The target was an ESAT-6-like protein from Solirubrobacterales.

Target sequence: MAHIKVTPEILGNGSTFFRNAAQFVDEAKQDAVRAVGNLDGMWDGTASDGFKSRFNQHVKEVEEARQFFEQISVDLKQAQQRYASAESTVRSIVSS

Starting binder, a nanobody numbered sequentially along its chain: DVQLVESGGGLVQAGGSLRLSCAASGFTFSKYDMYWGRQAPGKGREWVSGISGSGDFTAYASSVKGRFTISRDNAKNTLYLQMNNLKPEDTALYYCVKDADEDYYGPRGSSAYDYWGQGTQVTVSS

Backbone model:
């Protein structure tokens, strides 16, 4: 089985990936909210209320996913910084 | 010029499977994160899945997690989406998306997704 070496570069690439994924999720969410909002003014009654409730719950779940991806991005950035600091420290010890 | 061409869509019964492909050209494919999005009438665009340039990182919308698998073949400049256990609510136009050349926050289409394919239709009958 292949072994993936963890490096500051890989961690940085992962941080960027999840930040961009969170942004994509946010933009798609805003599009969906806008599209449904345009339909909202055309509906009355209990069936419309049921749809609105289910849609709003899905929007909340999507927003939670956006926040999770953003947190992963932050965590990977912090790991990148810690790995880069550890490499620099090892180099300093070897040079001295 | 950047070109993204999706294929593999079609009509399938609920519970069935399809594999979508996105042939990419006009850029160094392996340097860019790639995404699948979908659009059903009246629902706006939905993010489905993403994969990093190297393939080391993947992410999925909760609605498809466990059923869909994103992959890429950087030697063939091709992005894939394996879709299993399909449901009627998966009915949509599916399109691949190239990540932007540089990070940019702002209006839609200028930050997270620069280029979109024309899409391939997936229709799931009950």
């Amino acid at each position: 089985m292949a072994h993936i070496k963890v490096t500051p570069e890989i961690l940085g690439n992962g941080s960027t990936f999840f930040r961009n994924a969170a942004q994509f999720v946010d933009e798609a969410k805003q599009d969906a909210v806008r599209a449904v909002g345009n339909l909202d003014g055309m509906w009355d009654g209990t069936a419309s209320d049921g749809f609105k409730s289910r849609f709003n719950q899905h929007v909340k779940e999507v927003e939670e996913a956006r926040q999770f991806f953003e947190q992963i991005s932050v965590d990977l950035k912090q790991a990148q910084q810690r790995y880069a600091s550890a490499e620099s420290t090892v180099r300093s010890i070897v040079s001295s | 010029d950047v070109q993204l061409v999706e294929s593999g869509g079609g009509l399938v019964q609920a519970g069935g499977s399809l594999r979508l492909s996105c042939a990419a050209s006009g850029f160094t494919f392996s340097k860019y994160d790639m995404y699948w999005g979908r659009q059903a009438p009246g629902k706006g665009r939905e993010w489905v899945s993403g994969i990093s340039g190297s393939g080391d990182f993947t992410a999925y919308a909760s609605s498809v997690k466990g059923r869909f698998t994103i992959s890429r073949d950087n030697a063939k400049n091709t992005l894939y989406l394996q879709m299993n256990n399909l449901k009627p609510e998966d009915t949509a136009l599916y399109y691949c998306v190239k990540d932007a050349d540089e990070d940019y926050y702002g209006p839609r289409g200028s930050s997270a997704y620069d280029y979109w394919g024309q899409g391939t239709q997936v229709t799931v009958s009950s």

All structures and outcomes here were computed, and none has been confirmed by experiment.

## Round 1: F57I+A112F

F57I replaced an aromatic ring in the binder's CDR2 with a branched chain, and A112F added a ring in CDR3. The starting binder could not be placed reliably on the target, so neither old residue had known partners. The predicted effect on binding was unfavorable. The variant's position was also uncertain, and the start remained the working design.

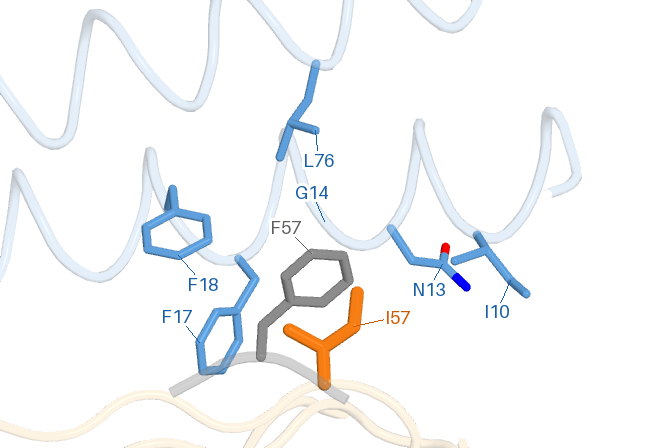
F57I near target F17, F18 and L76, with the old side chain gray, the new one orange and target residues blue. Dashes in these pictures mark polar contacts in a single prediction; the discussion ignores those that don't recur across predictions.

## Round 2: D33Y+T58F

D33Y in CDR1 and T58F in CDR2 exchanged small polar residues, with no established contacts, for aromatics. There was reason to expect weaker binding. The extra hydrophobic surface produced no dependable docking, and the pair was dropped.

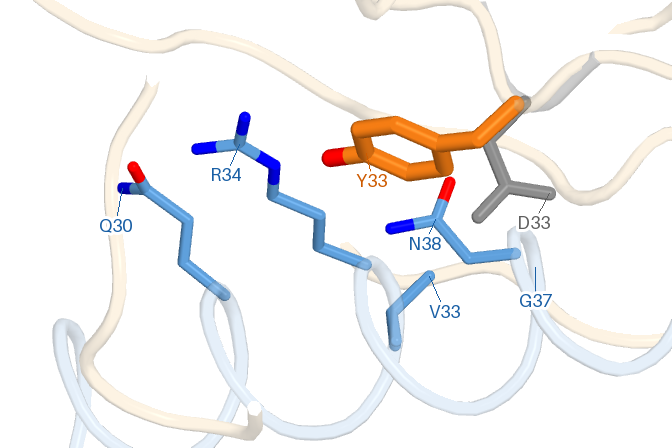
D33Y near target Q30, V33 and R34, with the old binder overlaid on the new pose.

## Round 3: S52Q+F57I

S52Q lengthened a polar CDR2 side chain alongside F57I, both at positions with unresolved contacts. With these swaps, the binder likely ranked below the working design. No trustworthy interface emerged. F57I had now featured in two setbacks, though never alone.

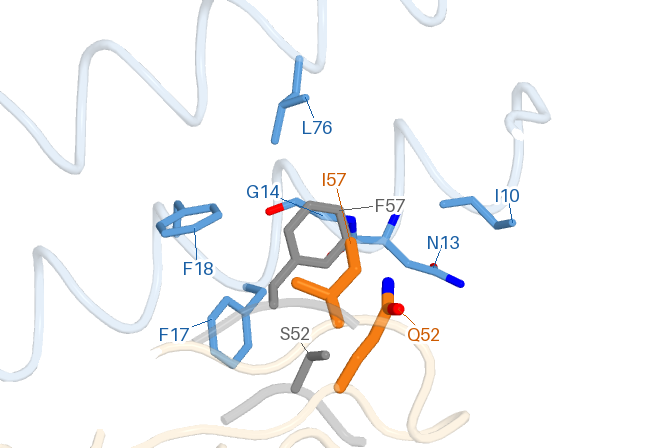
S52Q+F57I near target N13, G14, F17 and F18.

## Round 4: S52R+F57L+D103E+Y113R

S52R+F57L changed CDR2 and D103E+Y113R changed CDR3, together removing two rings of unknown role and adding two positive charges. The predicted affinity was compromised. With the placement still unsettled, no single swap could be blamed.

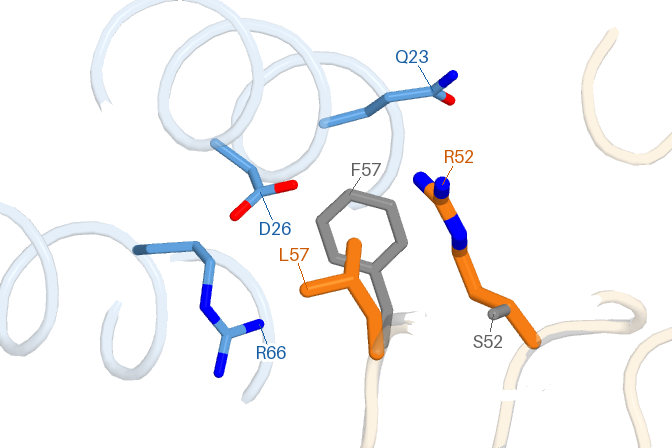
S52R+F57L near target Q23, D26 and R66, with the old binder overlaid on the new pose.

## Round 5: D103T+S111R

D103T removed a negative charge from CDR3 and S111R added a positive one. Neither old residue had an identifiable partner. Placed in the working design, the pair left modelled binding about where it was. The more positive loop did not settle the complex and was not kept.

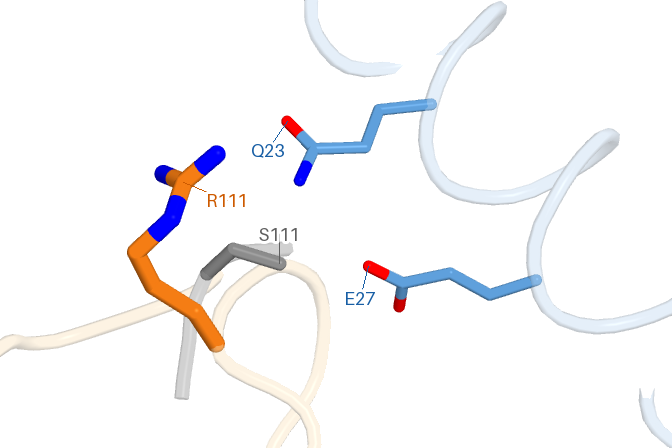
S111R near target Q23 and E27.

## Round 6: D33A+S52T+G53S+A112E

D33A stripped an acid from CDR1, S52T+G53S added bulk to CDR2, and A112E put an acid in CDR3, all at sites without defined contacts. The mutant was expected to bind less avidly than the working design. Its docking was too uncertain to show why.

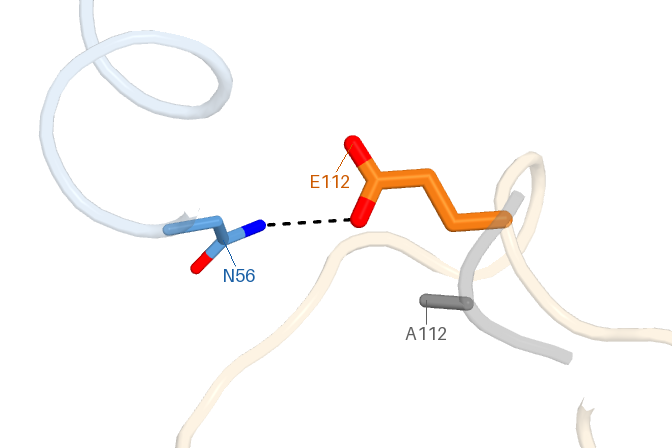
A112E near target N56, with the old binder overlaid on the new pose.

## Round 7: A112S

A112S added a hydroxyl to a small CDR3 residue whose partners were unknown. The predicted effect on binding was negligible. No contacts could be assigned, but serine's similar size may have made it tolerable. Alanine stayed.

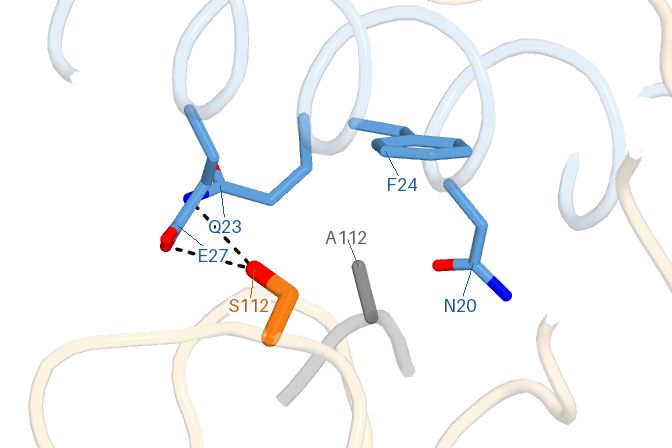
A112S near target N20, Q23, F24 and E27.

## Round 8: S52A

S52A removed the hydroxyl from a CDR2 serine that had no assigned contacts. There was reason to expect that this weakened binding. The structure offered no explanation, but every replacement of S52, alone or in company, had fared worse, suggesting that its small polar side chain mattered.

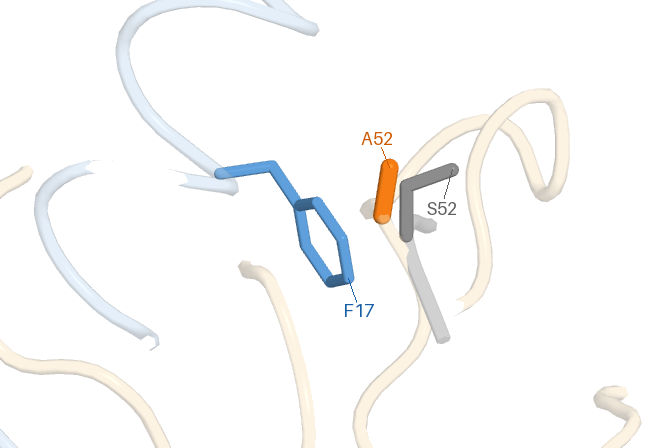
S52A beside target F17.

## Round 9: A112G

A112G deleted the methyl group at this CDR3 position, still without a known partner. With glycine, the binder likely ranked below the working design. The pose remained doubtful. Since serine was tolerated, a small side chain may have restrained the loop in a way glycine could not.

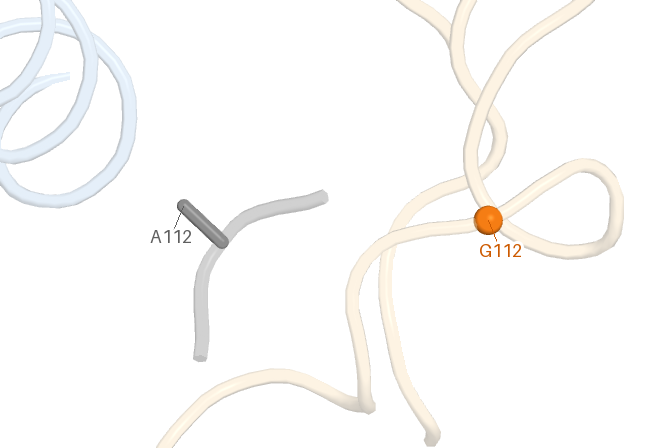
A112G, with the old binder overlaid on the new pose and no target residue close enough to draw.

## Round 10: G109A

G109A gave a methyl group to a CDR3 glycine with undetermined contacts. The predicted affinity was essentially conserved. The alanine made no consistent contact with the target, which may explain the indifference, and it was not adopted.

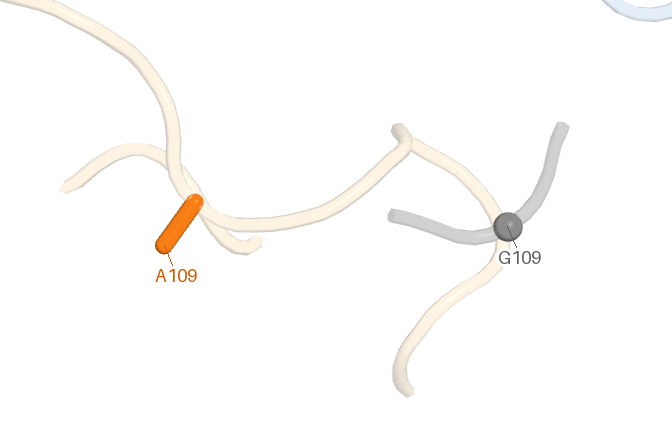
G109A, with the old binder overlaid on the new pose and no target residue near enough to show.

## Round 11: F57M

F57M traded the CDR2 ring, its partners still undefined, for a flexible hydrophobic chain. In the working design, this shifted predicted binding unfavorably. No reliable contacts appeared. Together with the earlier isoleucine and leucine variants, this isolated swap suggested that position 57 needed an aromatic ring, beyond mere hydrophobicity.

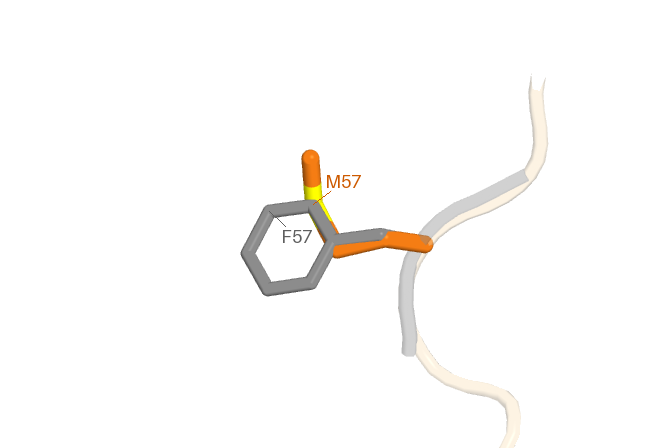
F57M, with the old binder overlaid on the new pose and no target residue within drawing range.

## Round 12: Y35E+G50Y+R108H+Y113M

Y35E made a CDR1 aromatic acidic, G50Y added a ring in CDR2, and R108H+Y113M altered two large CDR3 residues. None of the originals had established partners. The mutant was expected to bind less avidly than the working design. No credible interface accounted for this, and the start was retained.

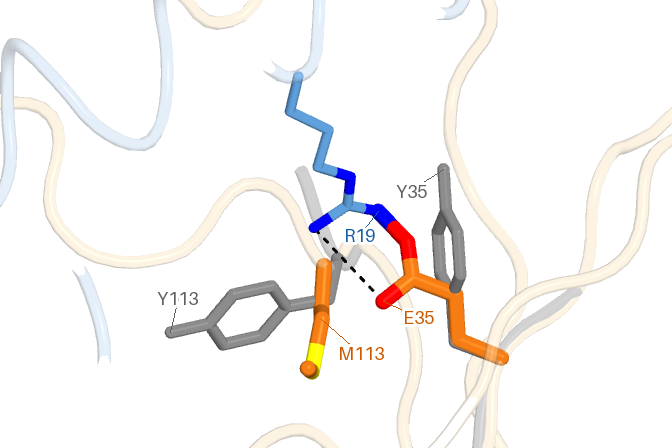
Y35E+Y113M with target R19, the old binder overlaid on the new pose.

## Round 13: Y35H+D99L

Y35H put a smaller ring in CDR1, and D99L replaced a CDR3 acid with a hydrophobic residue. Neither old side chain had a dependable placement against the target. The predicted effect on binding was favorable, and this became the working design.

A defined interface appeared, with binder H35 resting against target A21 and F24, and binder L99 against target N20. This helical face is rich in nonpolar side chains, so removing a charge and trimming a ring may have let the binder sit closer. The two contributions could not be separated.

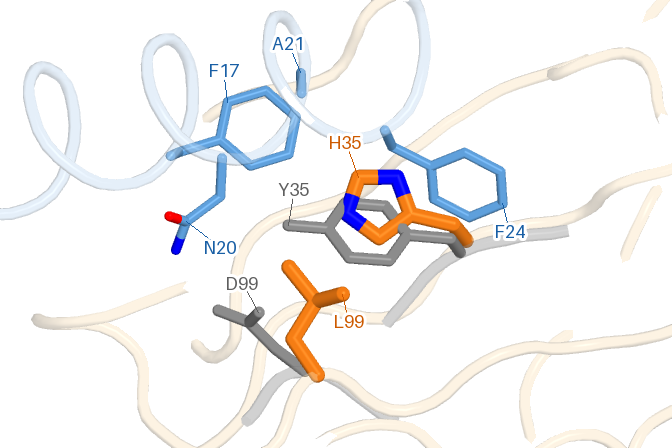
Y35H+D99L among target F17, N20, A21 and F24.

## Round 14: D33E

D33E lengthened by one methylene a CDR1 acid that lay against target F17. There was reason to expect stronger binding, and the swap joined the working design.

Binder E33 kept F17 and also reached target N20, both touching it and forming a hydrogen bond. The extra length probably let the carboxylate meet the amide while the carbon chain stayed by the ring. Nearby, binder H35 moved from target A21 to F17, binder W47 picked up A21, and binder V97 lost target F24. Binder R108 also came close to target R19, a potentially repulsive pairing.

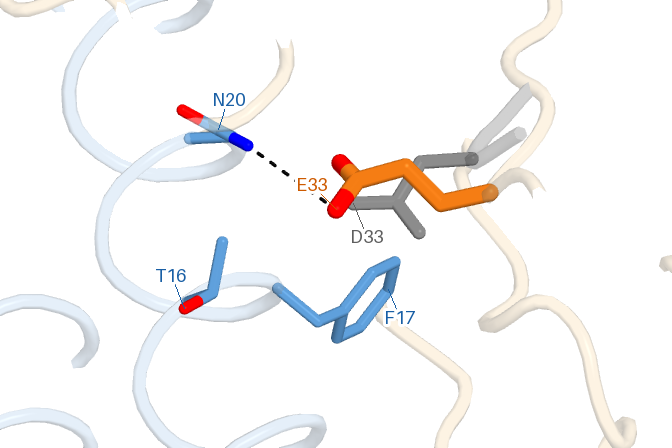
D33E beside target T16, F17 and N20.

## Round 15: E33T+I51L+Y104H+R108Y

E33T shortened the residue engaging target F17 and N20, while I51L changed a CDR2 residue that grazed F17. In CDR3, Y104H altered a ring skimming target R19, N20 and Q23. R108Y replaced an arginine that sat near R19, leaned on Q23 and hydrogen-bonded to N20 and Q23. With these swaps, the binder likely ranked far below the working design.

The pose shifted. Binder T33 kept only F17, L51 still grazed it, and H104 had no lasting contact. Binder Y108 lay against target A22, Q23 and D26 and hydrogen-bonded to target R66 and E70, while binder F57 lost target F18. Giving up the side-chain bonds to N20 plausibly cost more than the new contacts returned, though no swap was isolated.

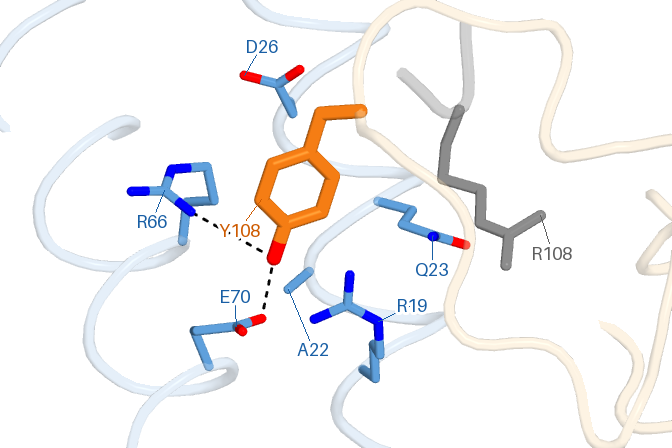
R108Y near target Q23, D26, R66 and E70, with the old binder overlaid on the new pose.

## Round 16: G109A

G109A was tried again, now with the glycine lightly brushing target E27. The predicted affinity was largely conserved, and the working design stood.

The alanine brushed target Q23 and E27. Gains elsewhere included a salt bridge from binder R45 to target D31, but binder H35 lost target F17 and binder E102 lost its backbone hydrogen bonds to target R19 and N20. These changes may have cancelled out.

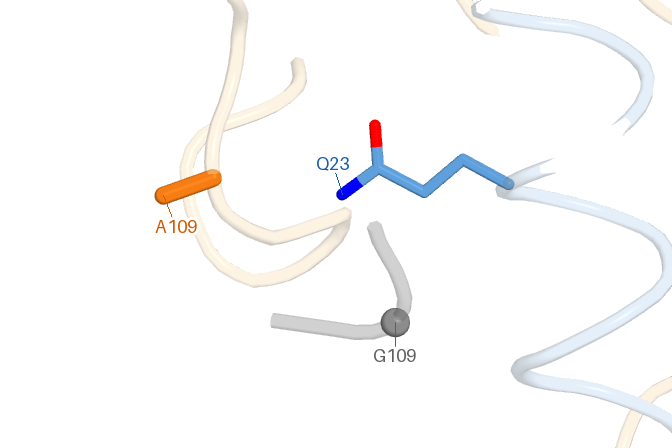
G109A beside target Q23, with the old binder overlaid on the new pose.

## Round 17: D103T+G109V

D103T removed a CDR3 acid at the fringe of target T16 and R19, and G109V put a branched residue where glycine skimmed target E27. In the working design, the pair shifted predicted binding very unfavorably and was discarded.

Neither new residue held a contact. Binder R108 gained target E27, but binder H35 lost target F17, binder Y105 lost target R19, and binder E102 lost its backbone bond to target N20. Valine may have distorted a loop that tolerated alanine. Losing the acid near R19 could also have hurt, since D103T's neutral showing in round 5 came with another swap and without a defined interface.

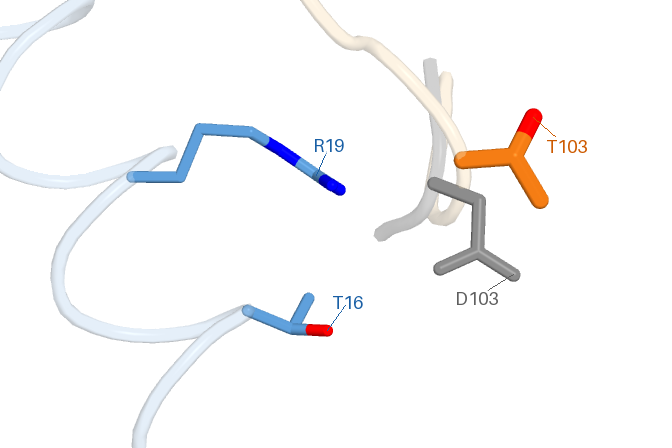
D103T near target T16 and R19.

## Round 18: I51V+G53P+D56L+G109A

In CDR2, I51V trimmed a residue grazing target F17, G53P stiffened a glycine with no regular partner, and D56L removed a charge at the edge of target I10. G109A changed the CDR3 glycine near target E27. The mutant was expected to bind more avidly than the working design, and all four swaps were carried forward.

Binder P53 settled against target N13, V51 and L56 remained marginal, and A109 made no persistent contact. Binder F57 exchanged target I10 for L76. Binder E102 traded its backbone bonds for a salt bridge with target R19, and binder R108 formed one with target E27. A firmer, less charged CDR2 may have seated the binder better. G109A had been neutral alone, which pointed toward the CDR2 swaps without singling one out.

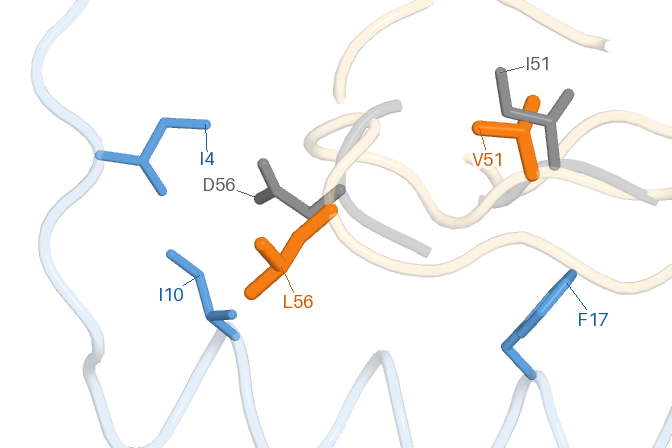
I51V+D56L near target I4, I10 and F17.

## Round 19: E33M+P53L

E33M replaced the acid that touched target F17 and hydrogen-bonded to target N20, and P53L replaced the proline against target N13. The predicted effect on binding was strongly unfavorable, and the pair was rejected.

The binder could no longer be placed reliably. Methionine has glutamate's reach but not its hydrogen-bonding ability, and leucine is bulkier than proline without restraining the backbone. Either change could have been responsible.

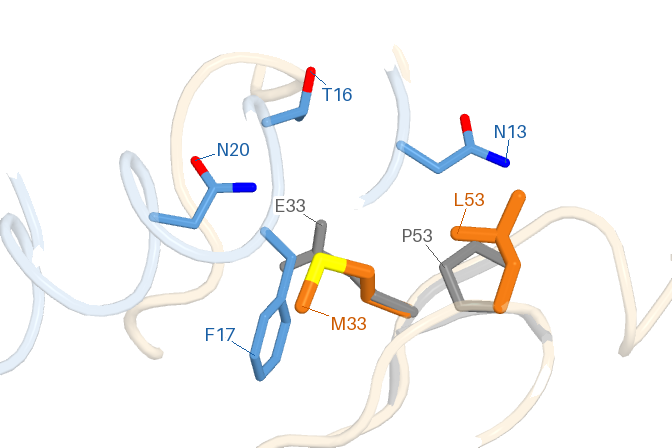
E33M+P53L near target N13, T16, F17 and N20, with the variant overlaid on the earlier design's pose.

## The best design and what the target favored

The best design came from round 18 and carried D33E+Y35H+I51V+G53P+D56L+D99L+G109A. It was predicted to bind far better than the start, with moderate confidence in its interface.

Final sequence: DVQLVESGGGLVQAGGSLRLSCAASGFTFSKYEMHWGRQAPGKGREWVSGVSPSGLFTAYASSVKGRFTISRDNAKNTLYLQMNNLKPEDTALYYCVKLADEDYYGPRASSAYDYWGQGTQVTVSS

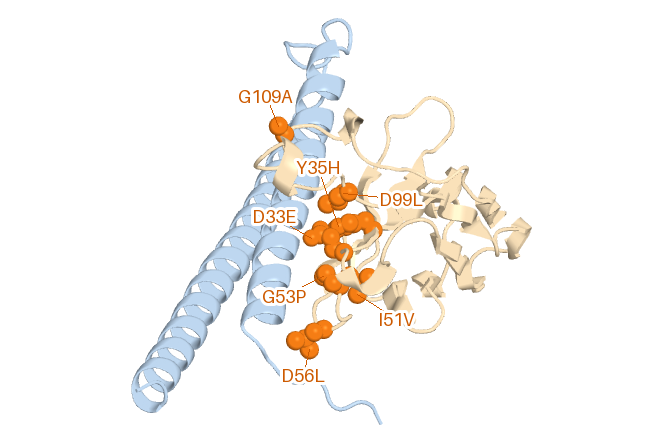
The final complex, with the target pale blue, the binder pale orange and side chains differing from the start as orange spheres.

The predictions favored nonpolar and aromatic cover for the target's helical face around F17 and F24. Binder H35 touched both rings, and L99 met target N20 and F24. Framework W47 covered target A21, F24, V25 and F69. In CDR2, F57 spanned target G14, F17, F18 and L76, while the small S52 and A59 fitted against F17 and P53 met target N13.

Beside that patch, the predictions favored long polar side chains: binder E33 hydrogen-bonding to target N20, binder E102 pairing with target R19, and binder R108 with target E27. Glutamate at 33 was the only gain traced to a single swap.

The predictions argued against losing the ring at binder position 57, replacing S52, or putting glycine at 112. Less certainly, because the swaps came in groups, they disfavored residues other than glutamate at 33, leucine at 53, replacements for R108, and anything much larger than alanine at 109 or 112.